# Nanobody mutations against a cupin domain-containing protein from Chloroflexota

Target sequence: MTTFKYAQLPVTEVSPDMRRRLVHTDHIMLVIVDLDGPSTAVPLHQHPHEQISYIVEGEVNFVIGDGAERAVDRVGPGDAVVVPPDAPHTVEVLTESARVIDCFYPIREDFL

Starting nanobody, numbered sequentially rather than by an antibody scheme: EVQLVESGGGLVQAGGSLRLSCVASGITISNLNLAWYRQPPGNERDWVATIFGDSTNYADSVKGRFTVSRDNAKNTLYLQMNSLEPEDTATYYCWDQKHYIWGQGTLVTVSS

In silico complex, binder last:
């Protein structure tokens, strides 16, 4: 059994408004994303990894797709979003802060 | 076999400086997220600093006093500790987040 307490996880500052902490197994990664807001600044991105995002604190507009296929849902604490592989996506933070858990399969080796 | 070996600990007076080293073998550190942790006597192990690519991040308690860096040619991670305080007394560990490998630690004692 290996336990990681939140305060003991290393912090990566992805941008001035975005920090991440993570834990992983060989195949599954859980990423804790802390966002400052209100902000529109998370770049649209995509990856082949399957993703589920879970909102812990705050409210965001979760954006999937681009152009004519663009969909936006407002989500808050307790809500989850399924992001298909290779789907362009981003978030817009609506509150002064937000915490989102991103679960990935396979692991994001680019974060390690 | 992957190993991390810390060195450079010792007794130093408050206000002094010390540089810790962590030599890696069995892995190449240039591509890794590496961290320093410390465990004060009788306390839990706390995150101190992380290096990821060219990005560095620090716990609030050490910002402005500690600097993490690496020398890829020597496969070595460093922690430069300045303006040391008695509260910095701890065993310092380096950690490889990708493989969950710890070093054995090096003791730093800061006296008044």
């Amino acid at each position: 059994m290996t336990t990681f307490k939140y305060a003991q996880l290393p912090v990566t500052e992805v941008s001035p408004d975005m920090r991440r902490r993570l834990v992983h197994t060989d195949h599954i990664m859980l990423v804790i994303v802390d966002l400052d807001g209100p902000s529109t600044a998370v770049p649209l991105h995509q990856h082949p990894h399957e993703q589920i995002s879970y909102i812990v604190e705050g409210e965001v507009n979760f954006v999937i797709g681009d152009g004519a296929e663009r969909a936006v849902d407002r989500v808050g604490p307790g809500d989850a979003v399924v992001v298909p592989p290779d789907a362009p996506h981003t978030v817009e933070v609506l509150t002064e802060s937000a915490r989102v858990i991103d679960c990935f399969y396979p692991i994001r080796e680019d974060f390690l | 076999e992957v190993q991390l070996v810390e060195s450079g600990g010792g007794l130093v007076q408050a206000g002094g400086s010390l540089r810790l080293s962590c030599v890696a073998s069995g892995i190449t550190i240039s591509n890794l997220n590496l961290a320093w942790y410390r465990q004060p006597p009788g306390n839990e192990r706390d995150w101190v600093a992380t290096i990821f690519g060219d990005s560095t991040n620090y716990a609030d308690s050490v910002k402005g006093r500690f600097t993490v860096s690496r020398d890829n040619a020597k496969n070595t991670l460093y922690l430069q500790m300045n303006s040391l305080e008695p509260e910095d007394t701890a065993t310092y560990y380096c950690w490889d987040q990708k493989h969950y490998i710890w070093g054995q630690g090096t003791l730093v004692t800061v006296s008044s």

All structures and binding outcomes described here are computational predictions, and none is an experimental measurement.

## S55D

The first candidate, S55D in CDR2, underperforms the starting nanobody by a wide margin in silico. The binder's Ser55 only grazes the target's Glu13, and with aspartate there the complex has no reliable pose. Repulsion between the two carboxylates is a plausible cause. The starting sequence remains the working design.

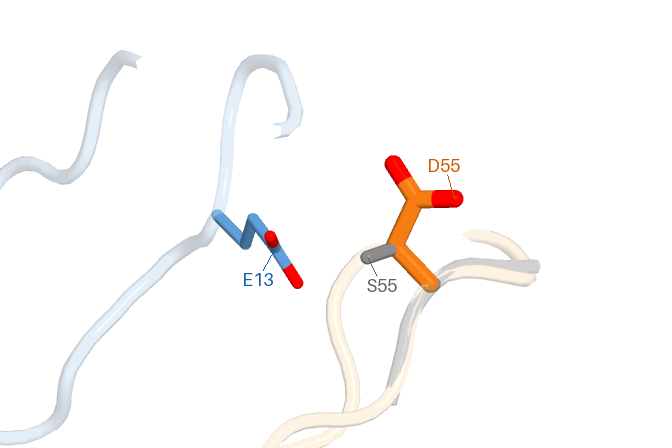
S55D overlaid on the earlier pose near target Glu13, with the old side chain gray, the new one orange and target residues blue. Each close-up shows one of several predicted models, with close polar atoms joined by dashes; the text follows the consensus of the predictions, so the two can differ.

## Y100F

Y100F, in CDR3, also underperforms heavily in silico and is dropped. The binder's Tyr100 lies against target Phe4 and His24 and hydrogen-bonds to the His24 backbone. Phenylalanine keeps the ring but lacks the hydroxyl, and no dependable binding mode emerges, suggesting that this bond helps fix the loop on the target.

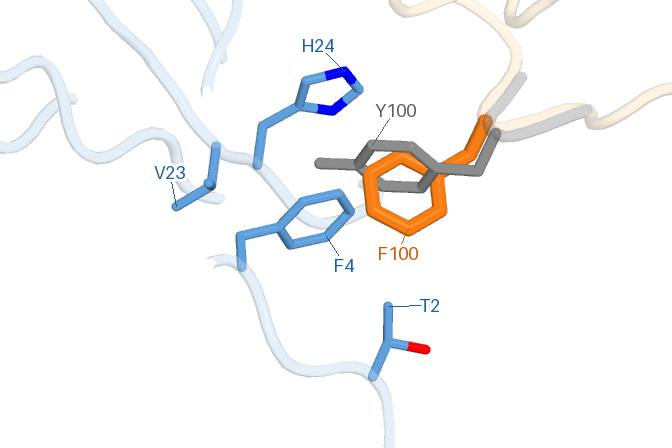
Y100F with target Thr2, Phe4, Val23 and His24.

## N57D

With N57D in CDR2, the candidate greatly underperforms in silico and is not kept. The binder's Asn57 rests along target Val11, Thr12 and Glu13, hydrogen-bonding to the backbone of Val11 and Glu13. Aspartate has nearly the same shape, yet its pose is uncertain. It removes a hydrogen-bond donor and brings negative charge near Glu13, either of which could be responsible.

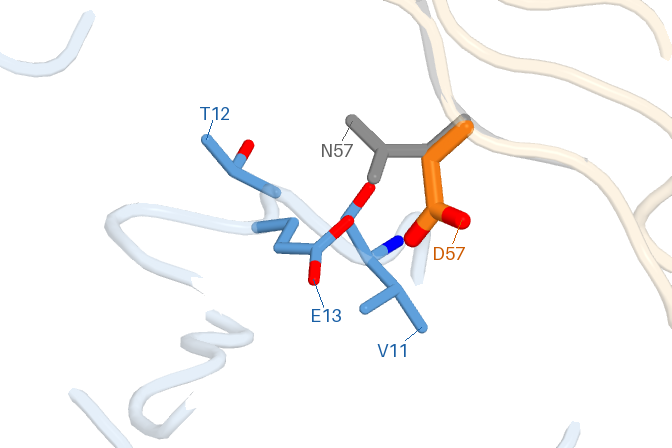
N57D overlaid on the earlier pose beside target Val11, Thr12 and Glu13.

## F52Y and N57T

Together, the CDR2 mutations F52Y and N57T outperform the working design in silico. The binder's Phe52 contacts only target Phe111, whereas Tyr52 also reaches Thr12 and Asp110 and hydrogen-bonds to Arg20 and the Asp110 backbone. Thr57 retains packing against target Val11 and Glu13 and the bond to the Glu13 backbone. It gives up the Thr12 contact and the Val11 backbone bond, but the binder's Thr50 gains a bond to that backbone.

The richer polar network may explain the gain, although neither mutation can be credited alone. Both enter the working design.

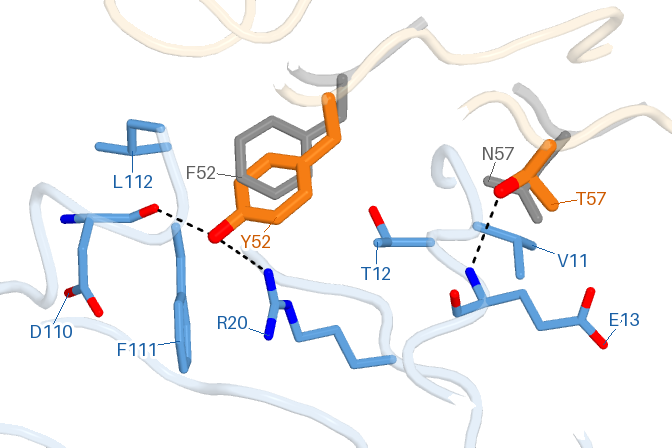
F52Y and N57T with target Val11, Thr12, Glu13, Arg20, Asp110, Phe111 and Leu112.

## N33V

The CDR1 mutation N33V underperforms severely in silico and is discarded. In the working design, Asn33 touches target Leu112 and hydrogen-bonds to the backbone of Phe111 and Leu112. Valine's side chain cannot form such bonds, and the candidate cannot be placed with confidence. Although these target residues are hydrophobic, their backbone appears to need a polar partner.

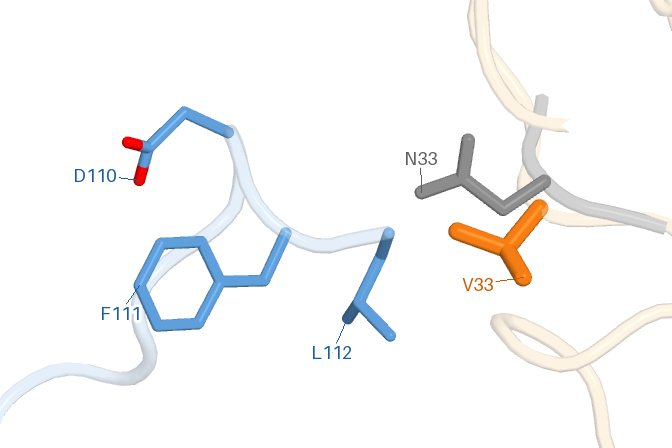
N33V overlaid on the earlier pose near target Asp110, Phe111 and Leu112.

## L32N and Y100R

Pairing L32N in CDR1 with Y100R in CDR3 gives a candidate that underperforms by far in silico, and neither is retained. The binder's Leu32 merely brushes target Leu112, while Tyr100 supplies both packing and a bond to the His24 backbone. No trustworthy pose results. Exchanging a rigid ring for a flexible cation is a likely cost, but Asn32 may contribute.

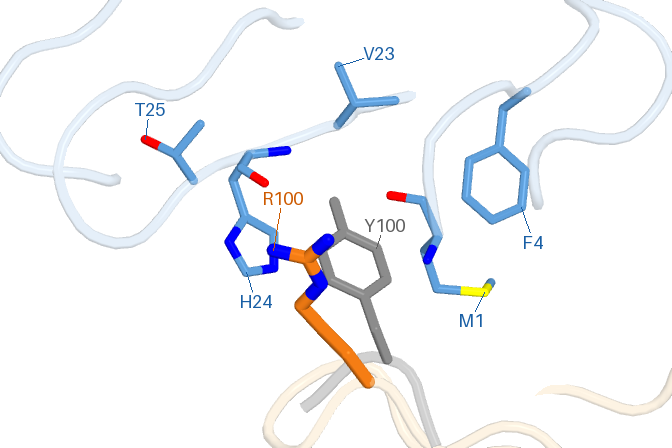
Y100R overlaid on the earlier pose with target Met1, Phe4, Val23, His24 and Thr25.

## W95E

In silico, the CDR3 mutation W95E underperforms drastically and is set aside. The binder's Trp95 presses against target Phe4 and Pro10, a nonpolar surface well suited to an indole ring. Glutamate leaves the binding mode unresolved, probably because it shrinks the contact surface and places a charge where there is little to compensate it.

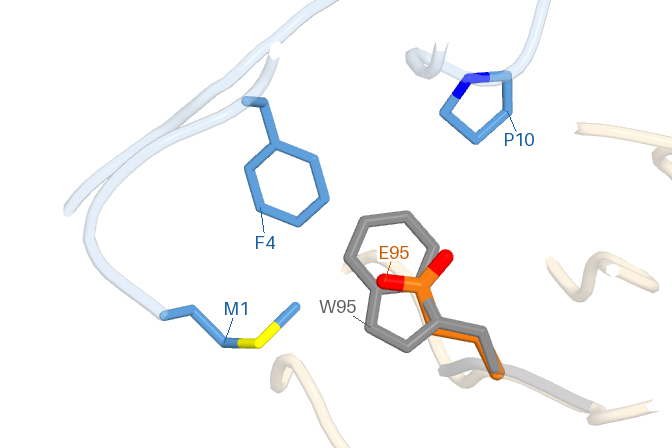
W95E overlaid on the earlier pose near target Met1, Phe4 and Pro10.

## T57G

T57G underperforms the working design in silico, so threonine stays. The binder's Thr57 packs against target Val11 and Glu13 and bonds to the Glu13 backbone, whereas glycine only skims Val11. The binder also loses the contact of Ala35 with target Pro10 and the bond from Thr50 to the Val11 backbone. Removing this side chain thus seems to loosen the neighboring interface too.

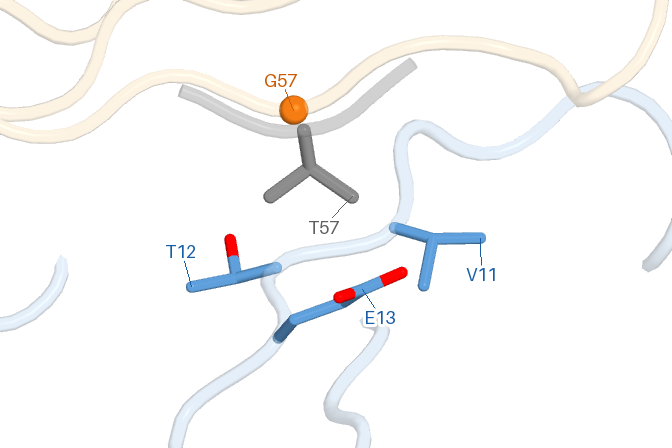
T57G with target Val11, Thr12 and Glu13.

## T57D and Y100T

The candidate carrying T57D and Y100T strongly underperforms in silico and goes no further. The original residues hydrogen-bond to the target backbone at Glu13 and His24, respectively, and the double mutant has no credible pose. Aspartate again approaches an acidic residue, while threonine is probably too short to put its hydroxyl where tyrosine's sits. Their effects cannot be separated.

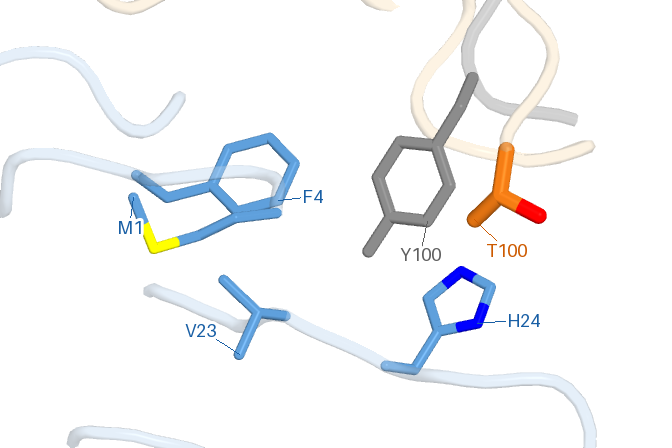
Y100T with target Met1, Phe4, Val23 and His24.

## N33Q and Q97F

Combining N33Q in CDR1 with Q97F in CDR3 produces a large underperformance in silico, and both are rejected. The binder's Asn33 bonds to the backbone of target Phe111 and Leu112. Its Gln97 lies against target Leu22, bonds to that residue's backbone, and uses its own backbone to bond to His24. The mutant's placement is uncertain. Glutamine may overshoot at position 33, and phenylalanine removes the amide at 97, but either change could dominate.

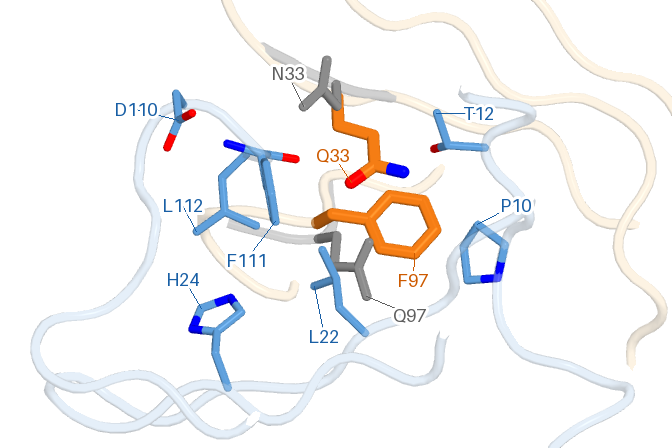
Q97F and N33Q overlaid on the earlier pose with target Pro10, Thr12, Leu22, His24, Asp110, Phe111 and Leu112.

## Y100F with Tyr52 and Thr57 present

Applied to the current working design, Y100F underperforms in silico, less sharply than it did in the starting sequence. This time a pose is obtained, in which Phe100 preserves tyrosine's packing against target Phe4 and His24 but lacks the bond to the His24 backbone. The comparison points to the hydroxyl itself as useful, and Tyr100 is retained.

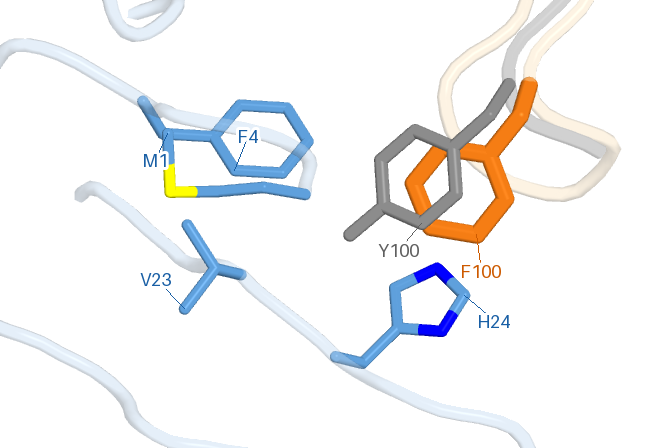
Y100F with target Met1, Phe4, Val23 and His24.

## T50I

T50I, in CDR2, underperforms substantially in silico and is not adopted. The binder's Thr50 hydrogen-bonds to the backbone of target Val11 in this working design, and isoleucine yields no reliable pose. Losing the hydroxyl may matter here, or the larger branched side chain may fit poorly.

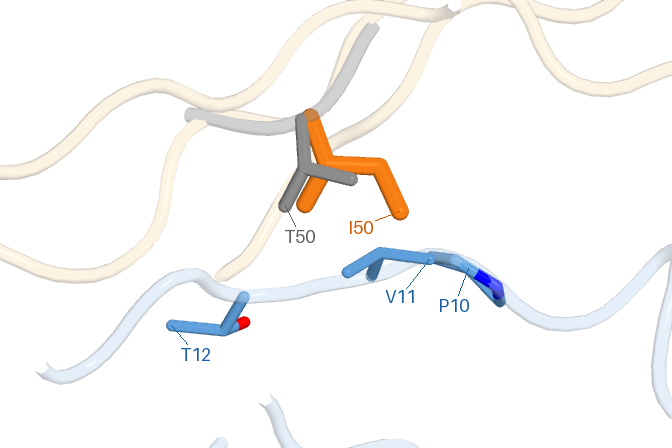
T50I overlaid on the earlier pose beside target Pro10, Val11 and Thr12.

## W95K

With W95K, the candidate underperforms by a large margin in silico, leaving the working design unchanged. Lysine replaces the ring that covers target Phe4 and Pro10, and the complex has no well-defined arrangement. Since both charge signs fare badly, the likely requirement at binder position 95 is a broad nonpolar surface.

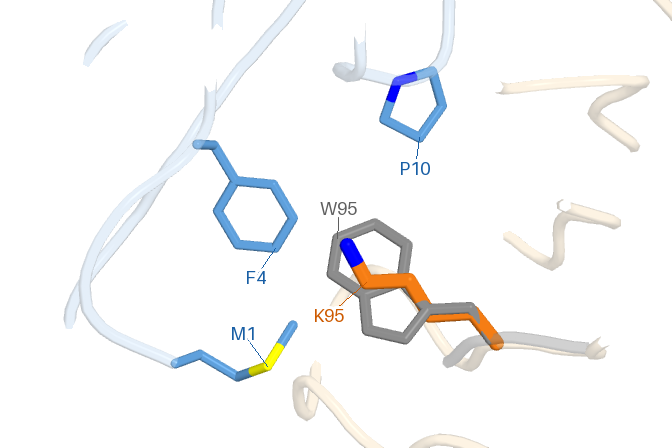
W95K overlaid on the earlier pose near target Met1, Phe4 and Pro10.

## T57P

Introducing T57P causes the candidate to underperform greatly in silico, and it is abandoned. Threonine's packing against target Val11 and Glu13 and its bond to the Glu13 backbone give way to an uncertain pose. Proline cannot donate a hydrogen bond and restricts the binder's backbone, both plausible penalties along this stretch of target.

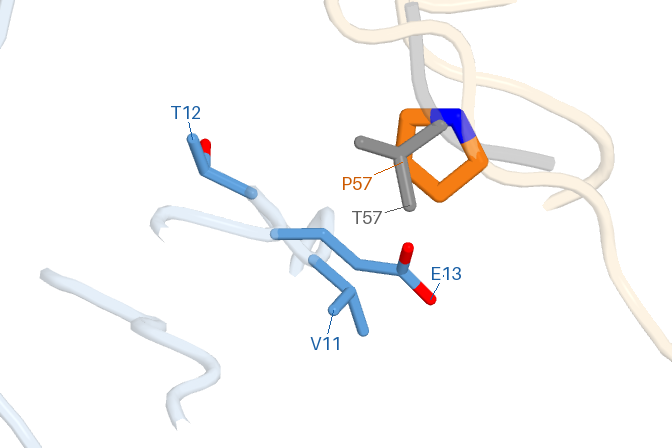
T57P with target Val11, Thr12 and Glu13.

## S55G

S55G outperforms the working design by a wide margin in silico and is carried forward. Serine's marginal contact with target Glu13 disappears, and glycine makes no persistent contact of its own. Elsewhere, the binder's Asn33 gains a backbone-to-backbone bond with target Leu112, and framework Trp47 gains packing against Gln8. Tyr52 bonds to the target backbone at Glu13 instead of Asp110 and leaves Phe111, while Thr50 loses its bond to Val11.

These exchanges do not readily explain so large a gain. Glycine may let CDR2 adopt a more favorable turn.

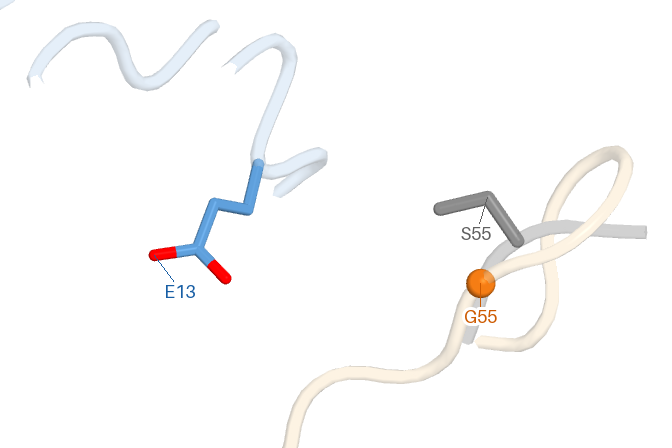
S55G near target Glu13.

## T50F

The T50F candidate outperforms in silico and becomes the working design. The binder's Thr50 by now only packs against target Pro10, whereas Phe50 spans Pro10, Val11 and Thr12. Trp47 gains contact with target Leu9 and hydrogen bonds to the backbone of Ala7 and Leu9. The costs are Asn33's backbone bond with target Leu112, Ala35's packing against Pro10 and Tyr52's packing against Glu13.

A flat ring may suit this stretch better than isoleucine's branched chain. However, T50I was made while Thr50 still bonded to Val11, so the two are not directly comparable.

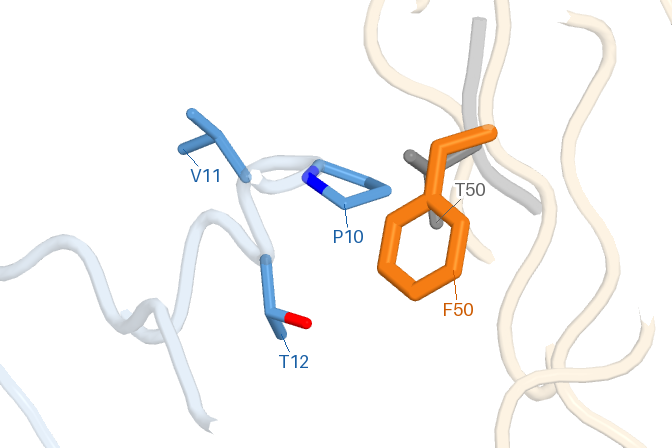
T50F with target Pro10, Val11 and Thr12.

## Y100W

Y100W underperforms markedly in silico and is not kept. The binder's Tyr100 now packs against target His24 and bonds to its backbone. Tryptophan spreads across target Thr2, Phe4, Val23 and His24 but loses the hydrogen bond. As with phenylalanine, aromatic packing apparently cannot replace that bond, and the extra bulk may add to the penalty.

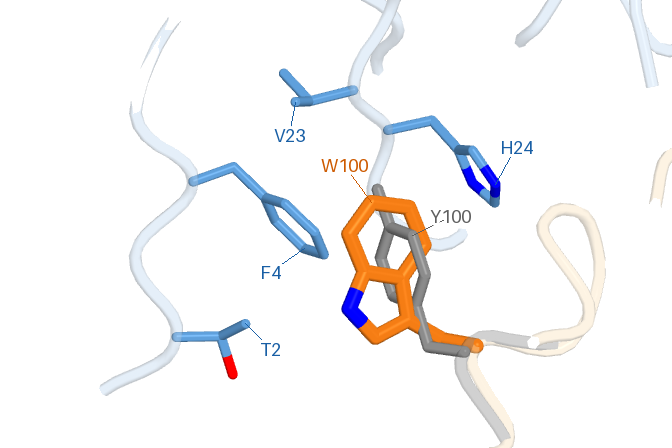
Y100W with target Thr2, Phe4, Val23 and His24.

## A35G

In silico, the CDR1 mutation A35G underperforms, and alanine is retained. The binder's Ala35 makes only glancing contact with target Pro10, and glycine makes no lasting contact. Trp47 also loses its packing against target Leu9 and its bonds to the Ala7 and Leu9 backbone. The methyl group may therefore matter mainly by supporting the surrounding binder surface.

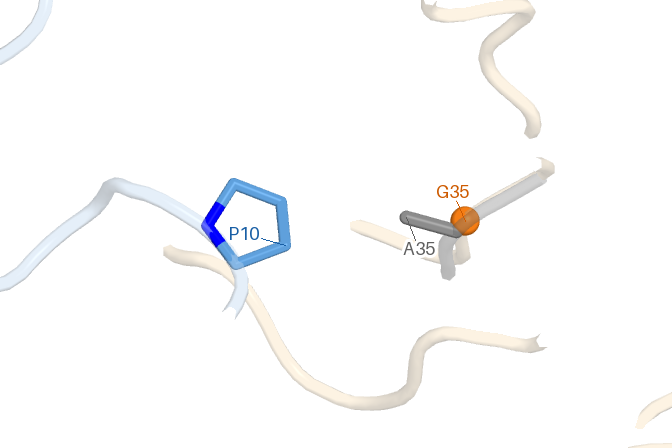
A35G near target Pro10.

## What the predictions favor

The best design carries T50F, F52Y, S55G and N57T. It far outperforms the starting nanobody in silico, with a confidently predicted interface.

Final sequence: EVQLVESGGGLVQAGGSLRLSCVASGITISNLNLAWYRQPPGNERDWVAFIYGDGTTYADSVKGRFTVSRDNAKNTLYLQMNSLEPEDTATYYCWDQKHYIWGQGTLVTVSS

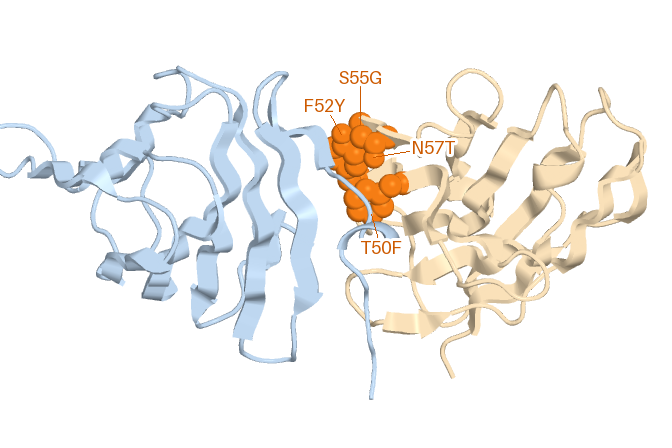
The final complex, with the target pale blue, the binder pale orange and side chains that differ from the start shown as orange spheres.

The predictions favor aromatic cover for the target's Phe4 and its Gln8 to Thr12 stretch, supplied by the binder's Tyr37, Trp47, Phe50, Tyr52 and Trp95. Framework Glu44 adds a salt bridge to target Lys5 and, with Tyr37 and Arg45, hydrogen-bonds to Gln8, although no framework position is varied here.

They also favor well-placed partners for the target's backbone: binder Asn33 for Phe111, Tyr52 for Glu13, Thr57 for Val11, and Tyr100 for His24. The binder's Gln97 and Lys98 bond to target His24 through their own backbones and pack against Leu112. Away from close contact, glycine is preferred at binder position 55 and alanine over glycine at 35.

The changes to avoid, by these predictions, are aspartate at binder position 55 or 57 near the target's Glu13, glycine or proline at 57, a charge at 95, valine at 33, isoleucine at 50, and replacements for Tyr100 that sacrifice its hydrogen bond, even when they add packing.